Substitutions in a minibinder against a Nitratifractor DUF309 protein

The target was the DUF309 domain-containing protein from Nitratifractor.

Target sequence: MPRENEDLDGALRAFCHCLSRGEFFEAHEVLEEAWHPLRRRNDPLASPVKGLINAAIAFEHLRRKRPKSRRVAAMAMEGYLKRIRREKRLDAAYELVESLRRSWEI

Starting binder sequence: NKITKKEAEKALEEVYKEFKRFLNAMDDEDLTDEALKEIKNIFKEMMEELVEEYSKHVDKKYLKKVIKKYIKKQKKFIEEIKERKRRRARRRQ

The two are predicted to dock like this:
Amino acid sequence: MPRENEDLDGALRAFCHCLSRGEFFEAHEVLEEAWHPLRRRNDPLASPVKGLINAAIAFEHLRRKRPKSRRVAAMAMEGYLKRIRREKRLDAAYELVESLRRSWEI
Amino acid sequence: NKITKKEAEKALEEVYKEFKRFLNAMDDEDLTDEALKEIKNIFKEMMEELVEEYSKHVDKKYLKKVIKKYIKKQKKFIEEIKERKRRRARRRQ
């Protein structure tokens, strides 16, 4: 594993890198590491970052193609959709997630 | 395309681990009693479908014993999630 990401901007870059390579499980892992400090201090970005983590989880379930995987993915995707927040720091991640949503038809 | 007894058991265990990971990824506000029941049932159905598929190659009685273990573990984990939610709700008072 590369060096762990210790700040949000670095974690978001790693997240987008993983998403673009189809490494959805890894994407959620790298962003979770940055999410925990945000949650602990009640940072307003904690919620939309959690949404991005849920999007990666949704794509991972779609990638696995098990019975009912689309139903599980839809539940995770709702977690993403309800947490979308206008924030310039998150623009690149949102753009990529929305592109992937079109590609996976979810 | 024959699956072994050990491979089938590992696949069922992985579905259970995915269930736990999915619940741990959700916030308390997303984990209503209704949502917990639905998520539990979805992952239970995943395991049941695998049992039906794998029973073509592995003894079905054995597979049902394995899935019963994980269904029990699901119920226990759901209660742990509910208790965690109750503790957090009390702290917010």
């Amino acid at each position: 594993m590369p060096r762990e990401n210790e700040d949000l901007d670095g974690a978001l870059r790693a997240f987008c890198h993983c998403l673009s390579r189809g490494e959805f499980f890894e994407a959620h892992e790298v962003l979770e590491e940055a999410w925990h400090p945000l949650r602990r201090r009640n940072d307003p970005l904690a919620s939309p970052v959690k949404g991005l983590i849920n999007a990666a989880i949704a794509f991972e379930h779609l990638r696995r193609k098990r019975p009912k995987s689309r139903r599980v993915a839809a539940m995770a995707m709702e977690g993403y959709l309800k947490r979308i927040r206008r924030e310039k720091r998150l623009d690149a991640a949102y753009e990529l997630v929305e592109s992937l949503r079109r590609s996976w038809e979810i | 395309n024959k699956i072994t007894k050990k491979e089938a058991e590992k696949a069922l265990e992985e579905v259970y681990k995915e269930f736990k990971r999915f619940l741990n990824a959700m916030d308390d506000e997303d984990l209503t009693d209704e949502a917990l029941k639905e998520i539990k049932n979805i992952f239970k159905e995943m395991m049941e479908e695998l049992v039906e598929e794998y029973s073509k190659h592995v003894d079905k009685k054995y597979l049902k014993k394995v899935i019963k273990k994980y269904i029990k573990k699901q119920k226990k984990f759901i209660e742990e999630i509910k208790e965690r939610k109750r503790r957090r709700a009390r702290r917010r008072q």

All structures and binding effects described here were predicted by computation, and none was measured.

(1) E38Q/F43I had weaker predicted binding than the starting design, which remained the running best. In the binder's second helix, E38 had formed a salt bridge with target R71 and touched M75, while F43 had rested against target H61 and V72. The variant could not be placed reliably on the target. Loss of the charge, the aromatic ring or both may have been responsible.

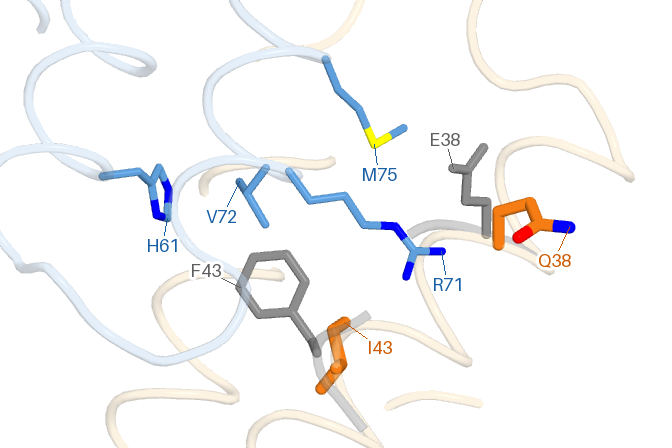
E38Q/F43I overlaid on the earlier pose near target H61, R71, V72 and M75, with old side chains in gray, new ones in orange and target residues in blue. Here and below, any dashes link polar atoms that lie close in one sampled model; the description keeps to bonds found in a majority of the models.

(2) M46Q made predicted binding much stronger and was carried forward. The methionine, in the second helix, had lain against target K68 and V72. Glutamine instead met target loop residues R66 and P67 and hydrogen-bonded to the P67 backbone. Binder E45 also reached that proline, although binder F22 lost touch with target A76. An amide able to pair with exposed backbone probably suited this loop better than a nonpolar chain.

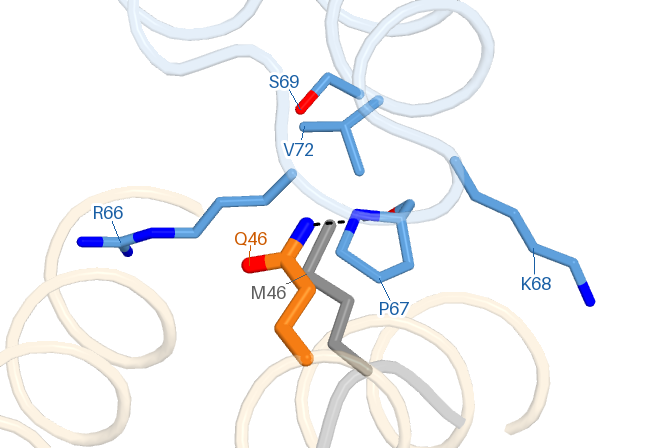
M46Q with target R66, P67, K68, S69 and V72.

(3) D27N/E38A/E45P was predicted to be highly damaging relative to the new running best. Each replaced acid had formed salt bridges: loop residue D27 with target K82 and R83, E38 with target R71, and E45 with target K68. No dependable binding mode emerged. Besides removing these charges, the variant put a proline into the second helix, which may have distorted it.

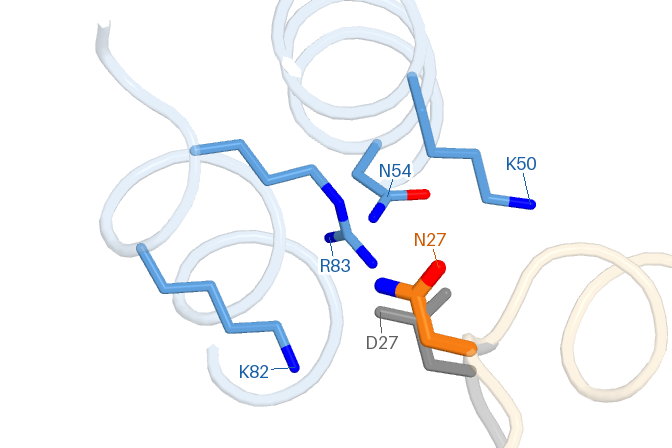
D27N overlaid on the earlier pose, with target K50, N54, K82 and R83.

(4) With F22D/D27Q/E38Q, predicted binding was much weaker. F22, in the binder's first helix, had covered target I57 and V72, and binder D27 and E38 had paired with basic target residues. The new arrangement was uncertain. Placing a carboxylate against a hydrophobic patch was plausibly costly, but its effect could not be separated from that of neutralizing the acids.

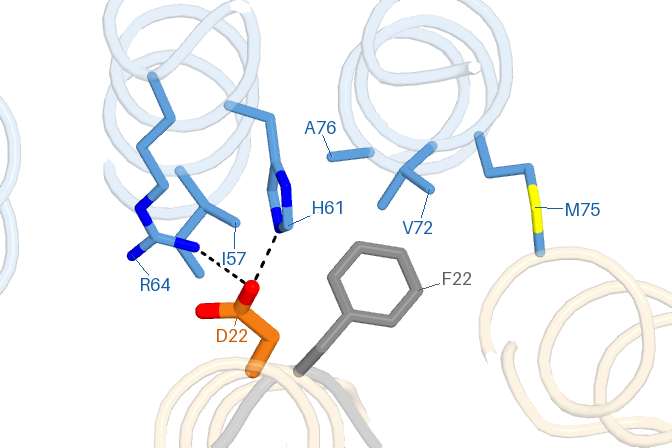
F22D with target I57, H61, R64, V72, M75 and A76.

(5) A25P/E29M/E45K also greatly weakened predicted binding. The backbone of binder A25 had hydrogen-bonded to target K50, while binder E29 and E45 had paired with target K82 and K68, respectively. The modelled complex was too uncertain to show new contacts. Proline may have disturbed the end of the first helix, and the new lysine may have repelled target K68.

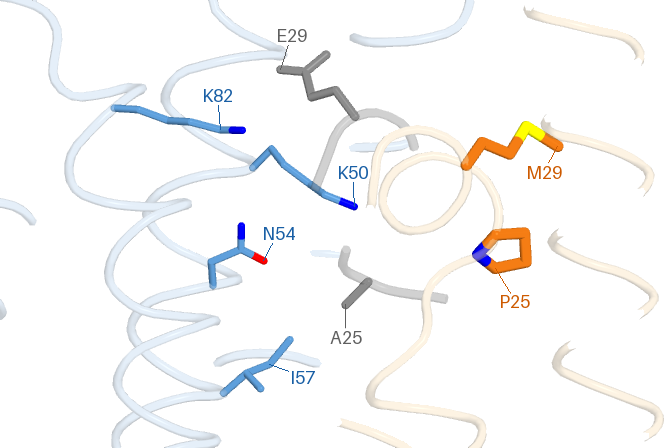
A25P and E29M overlaid on the earlier pose, with target K50, N54, I57 and K82.

(6) Q46N was predicted to be severely damaging. Asparagine still touched target R66 but lost both the packing against P67 and the hydrogen bond to its backbone. Binder E45 also left that proline, and renewed contact between binder F22 and target A76 did not compensate. Since asparagine is glutamine shortened by one methylene group, the result suggested that the amide needed enough reach to engage the loop.

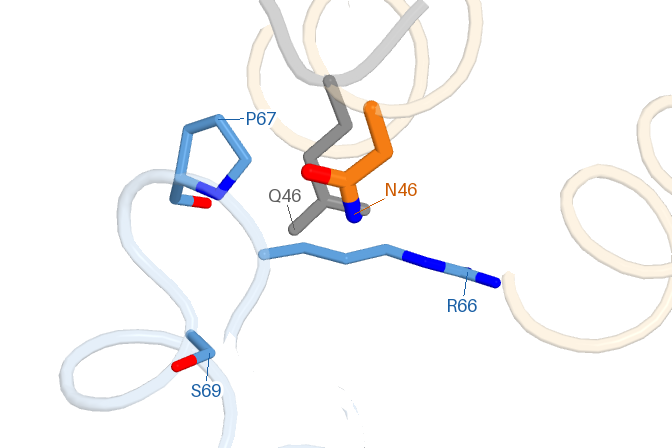
Q46N with target R66, P67 and S69.

(7) Predicted binding was weaker for A25W/D27N. Tryptophan spread over target E32, W35, K50, I53 and I57, but the backbone hydrogen bond from binder position 25 to target K50 disappeared. Binder N27 hydrogen-bonded to target K50 and R83, replacing the aspartate's salt bridges to K82 and R83. The broader contact surface may have been worth less than the charge pairing, although the tryptophan could itself have been a burden.

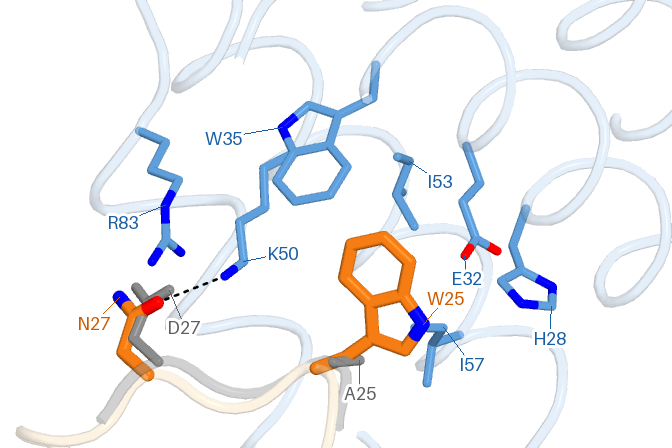
A25W/D27N with target H28, E32, W35, K50, I53, I57 and R83.

(8) F22Q/E38L/E45D gave much weaker predicted binding, with no trustworthy placement of the binder. It removed the ring that had covered target I57 and V72, eliminated the acid facing target R71, and shortened the acid facing target K68. Both polar replacements of binder F22 had now fared poorly, consistent with a need for hydrophobic bulk, but each had come with other substitutions.

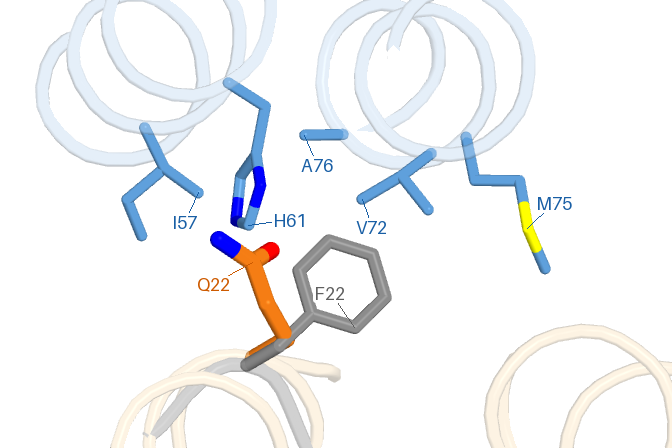
F22Q overlaid on the earlier pose, with target I57, H61, V72, M75 and A76.

(9) F43D was predicted to be highly damaging on its own. The phenylalanine had contacted target H61 and V72, and with aspartate there the binder had no well-defined position. A small charged group was probably ill suited to these surroundings, whether because it faced the target valine or because it disrupted packing between the binder's own helices.

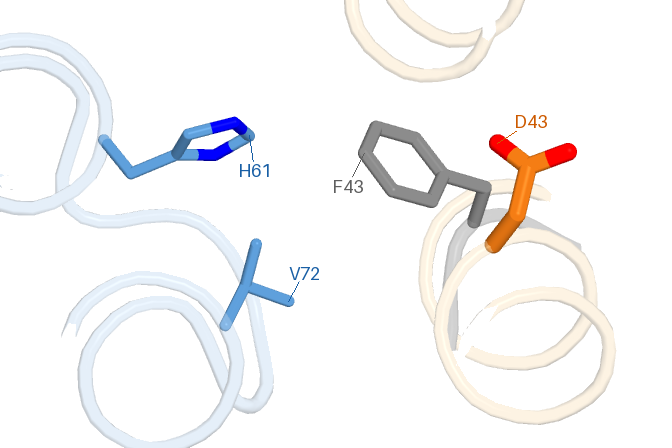
F43D with target H61 and V72.

(10) For I42L/E45A/Q46Y, predicted binding was far weaker. Binder I42 had fitted against target K68, R71 and V72, while binder E45 and Q46 had held the adjoining target loop through charge pairing, packing and backbone hydrogen bonding. New contacts could not be assigned with confidence. Tyrosine may have been unable to reproduce the glutamine's geometry, though the other substitutions could also have contributed.

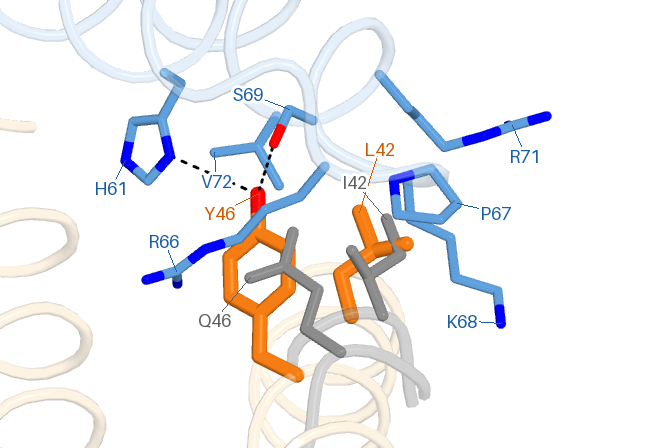
Q46Y and I42L with target H61, R66, P67, K68, S69, R71 and V72.

(11) R21M/E49S was predicted to be advantageous and became the running best. In the first helix, R21 had touched target F25 while lying near the like charge of target R64. Methionine kept the F25 contact and added target H28 and I57. Binder S49 touched target P67, as the glutamate had. Binder E14 gained a salt bridge to target R64, and binder E18 gained contact with target E60 and a backbone hydrogen bond with H61, whereas binder F43 left target H61 and V72. Relief of repulsion and better nonpolar packing offered a likely explanation, but neither substitution was tested alone.

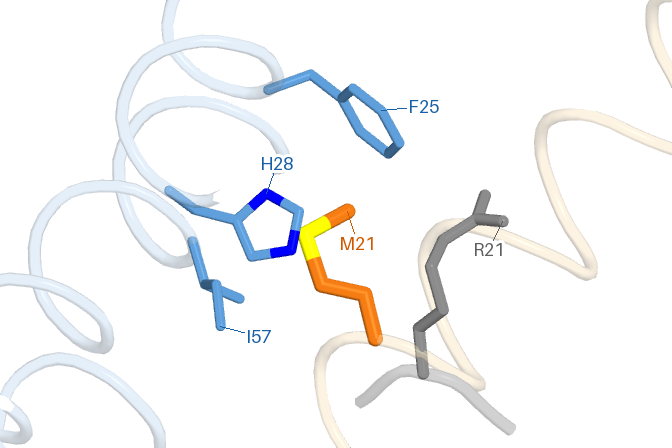
R21M with target F25, H28 and I57.

(12) E52K/R92K made predicted binding much weaker than that of the running best. These positions, in the binder's second and third helices, had no persistent target contact before or after. Elsewhere, binder E18 lost its packing with target E60 and its hydrogen bond with H61, binder F19 left H61, and binder F43 regained its earlier contacts. The contacts did not clearly explain so large an effect.

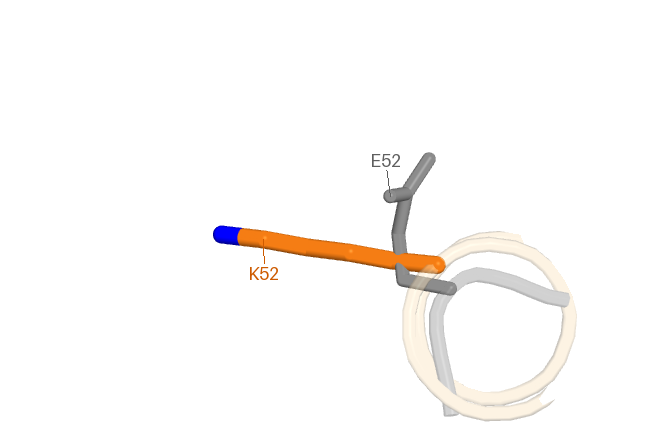
E52K, with no target residue near enough to be drawn.

(13) E38R/I42M was predicted to be strongly damaging. Binder R38 touched target M75 in place of the glutamate's salt bridge to R71. Binder M42 kept target R71 and V72 but exchanged K68 for M75. Several contacts shifted elsewhere, including loss of the hydrogen bond between binder E18 and target H61. Charge reversal beside a target arginine was a plausible cause, with the altered shape at position 42 possibly adding to it.

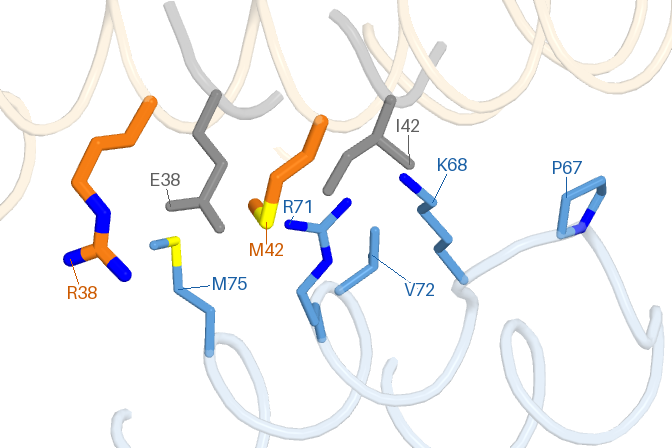
E38R/I42M with target P67, K68, R71, V72 and M75.

(14) Predicted binding weakened with F19L/E34K/K40L. F19, in the binder's first helix, had touched target H61 and V72, but leucine reached only V72. Binder positions 34 and 40 made no lasting target contact in either form. Among other losses, binder I39 parted from target V72 and binder Q46 lost a hydrogen bond to target S69. The smaller side chain at position 19 may have loosened the surrounding fit.

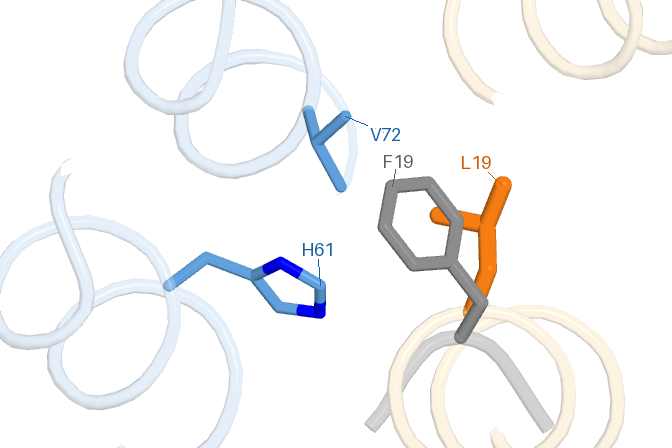
F19L with target H61 and V72.

(15) F19L/M21L/A35T was likewise predicted to be damaging. Binder L19 again lacked contact with target H61. Binder L21 preserved the methionine's contacts with target F25, H28 and I57, and binder position 35 only grazed target M75 before and after. Salt bridges from the binder loop were also rearranged. The recurrence of F19L in two poorer variants pointed to a role for the aromatic ring, without isolating it.

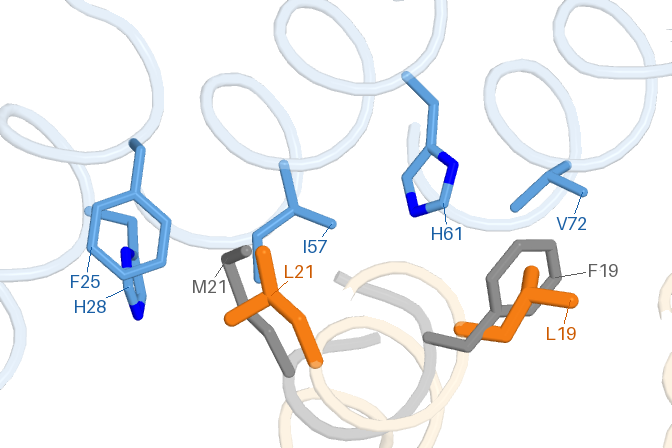
M21L and F19L with target F25, H28, I57, H61 and V72.

(16) M26Q/E34K/Q74L strengthened predicted binding, and all three substitutions were carried forward. Binder loop residue M26 had only brushed target K50, M75 and A76, whereas glutamine hydrogen-bonded to target N54. The backbone hydrogen bond of binder A25 also moved from target K50 to N54. Binder positions 34 and 74 had no steady partners on the target. The new polar pairing was the most visible explanation, although indirect effects of K34 or L74 remained possible.

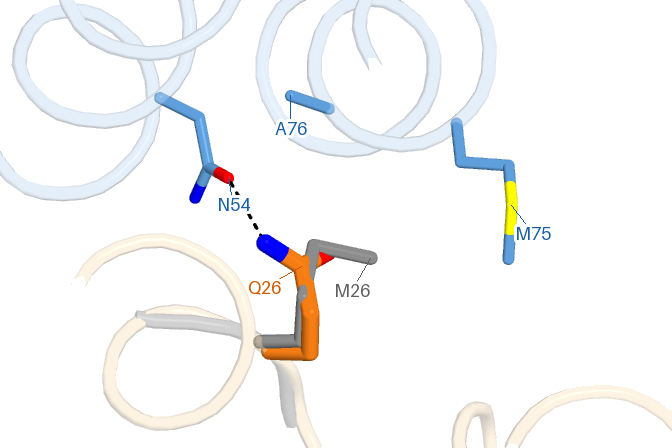
M26Q with target N54, M75 and A76.

(17) F22I had weaker predicted binding than this running best. Phenylalanine had spanned target I57, V72, M75 and A76. Isoleucine retained all but M75, and binder I39 also lost contact with target V72. Hydrophobic character alone thus appeared insufficient: the broad ring probably filled this patch better than a smaller, branched side chain.

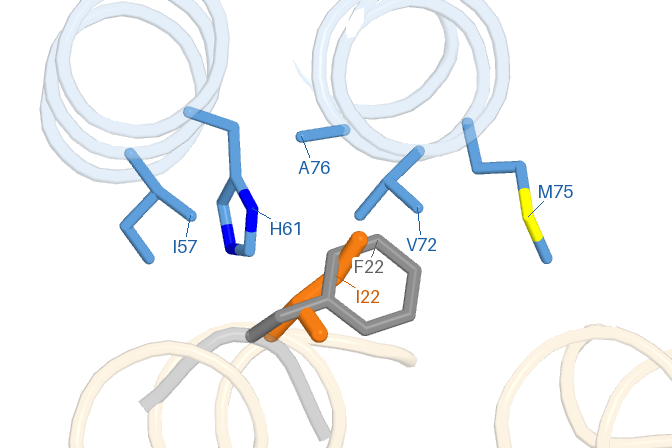
F22I with target I57, H61, V72, M75 and A76.

(18) E14M/E18S/E29D was predicted to be tolerated, with about the same binding, and the running best was retained. Binder positions 14 and 18 gave up their salt bridges to target R64. S18 kept the backbone hydrogen bond with target H61 but shed both the glutamate's packing and its proximity to the like charge of target E60. Binder M14 and K17 now touched target F25, binder S49 hydrogen-bonded to target R66, and binder position 29 remained unengaged. Gains and losses may have roughly cancelled.

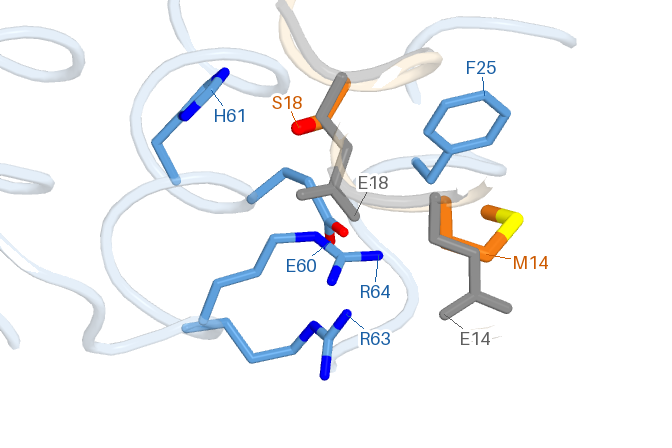
E18S and E14M with target F25, E60, H61, R63 and R64.

The best design overall was variant 16, which carried R21M/M26Q/E34K/M46Q/E49S/Q74L. Its interface was modelled with confidence, and its predicted binding was much stronger than that of the starting design.

Final binder sequence: NKITKKEAEKALEEVYKEFKMFLNAQDDEDLTDKALKEIKNIFKEQMESLVEEYSKHVDKKYLKKVIKKYIKKLKKFIEEIKERKRRRARRRQ

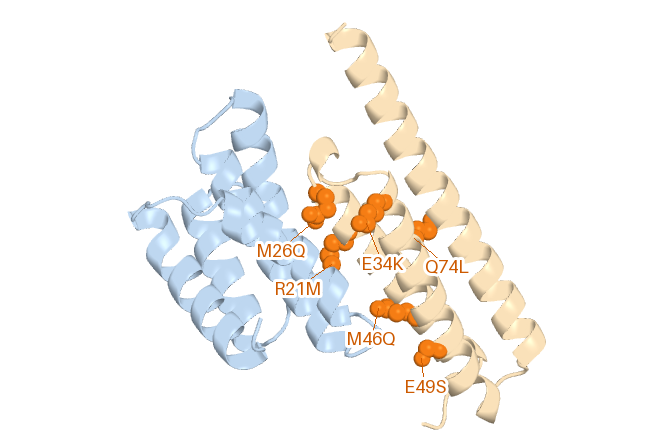
The whole final complex, with the target in pale blue, the binder in pale orange and side chains that differ from the start as orange spheres.

Against this target, the predictions favored a hydrophobic center bordered by acidic and hydrogen-bonding groups. Binder F19, F22, I39 and I42 covered the surface around target I57, H61, V72, M75 and A76, with phenylalanine preferred to isoleucine at position 22 and probably to leucine at 19. A nonpolar residue at binder position 21 appeared to suit target F25, H28 and I57. At the edges, the clearest preference was for glutamine at binder position 46, long enough to reach the backbone of target P67. Glutamine at binder position 26, facing target N54, had less direct support.

The predictions also favored keeping acids at binder positions 27, 38 and 45, opposite the target's K50, K82 and R83 cluster, R71 and K68, respectively, although this evidence came from combined substitutions. The acids at binder positions 14 and 18 appeared replaceable. The changes to avoid, by these predictions, were shortening binder Q46, putting aspartate at 43 and, less certainly, making position 22 polar, placing proline in the contacting helices or setting positive charges against the target's basic residues.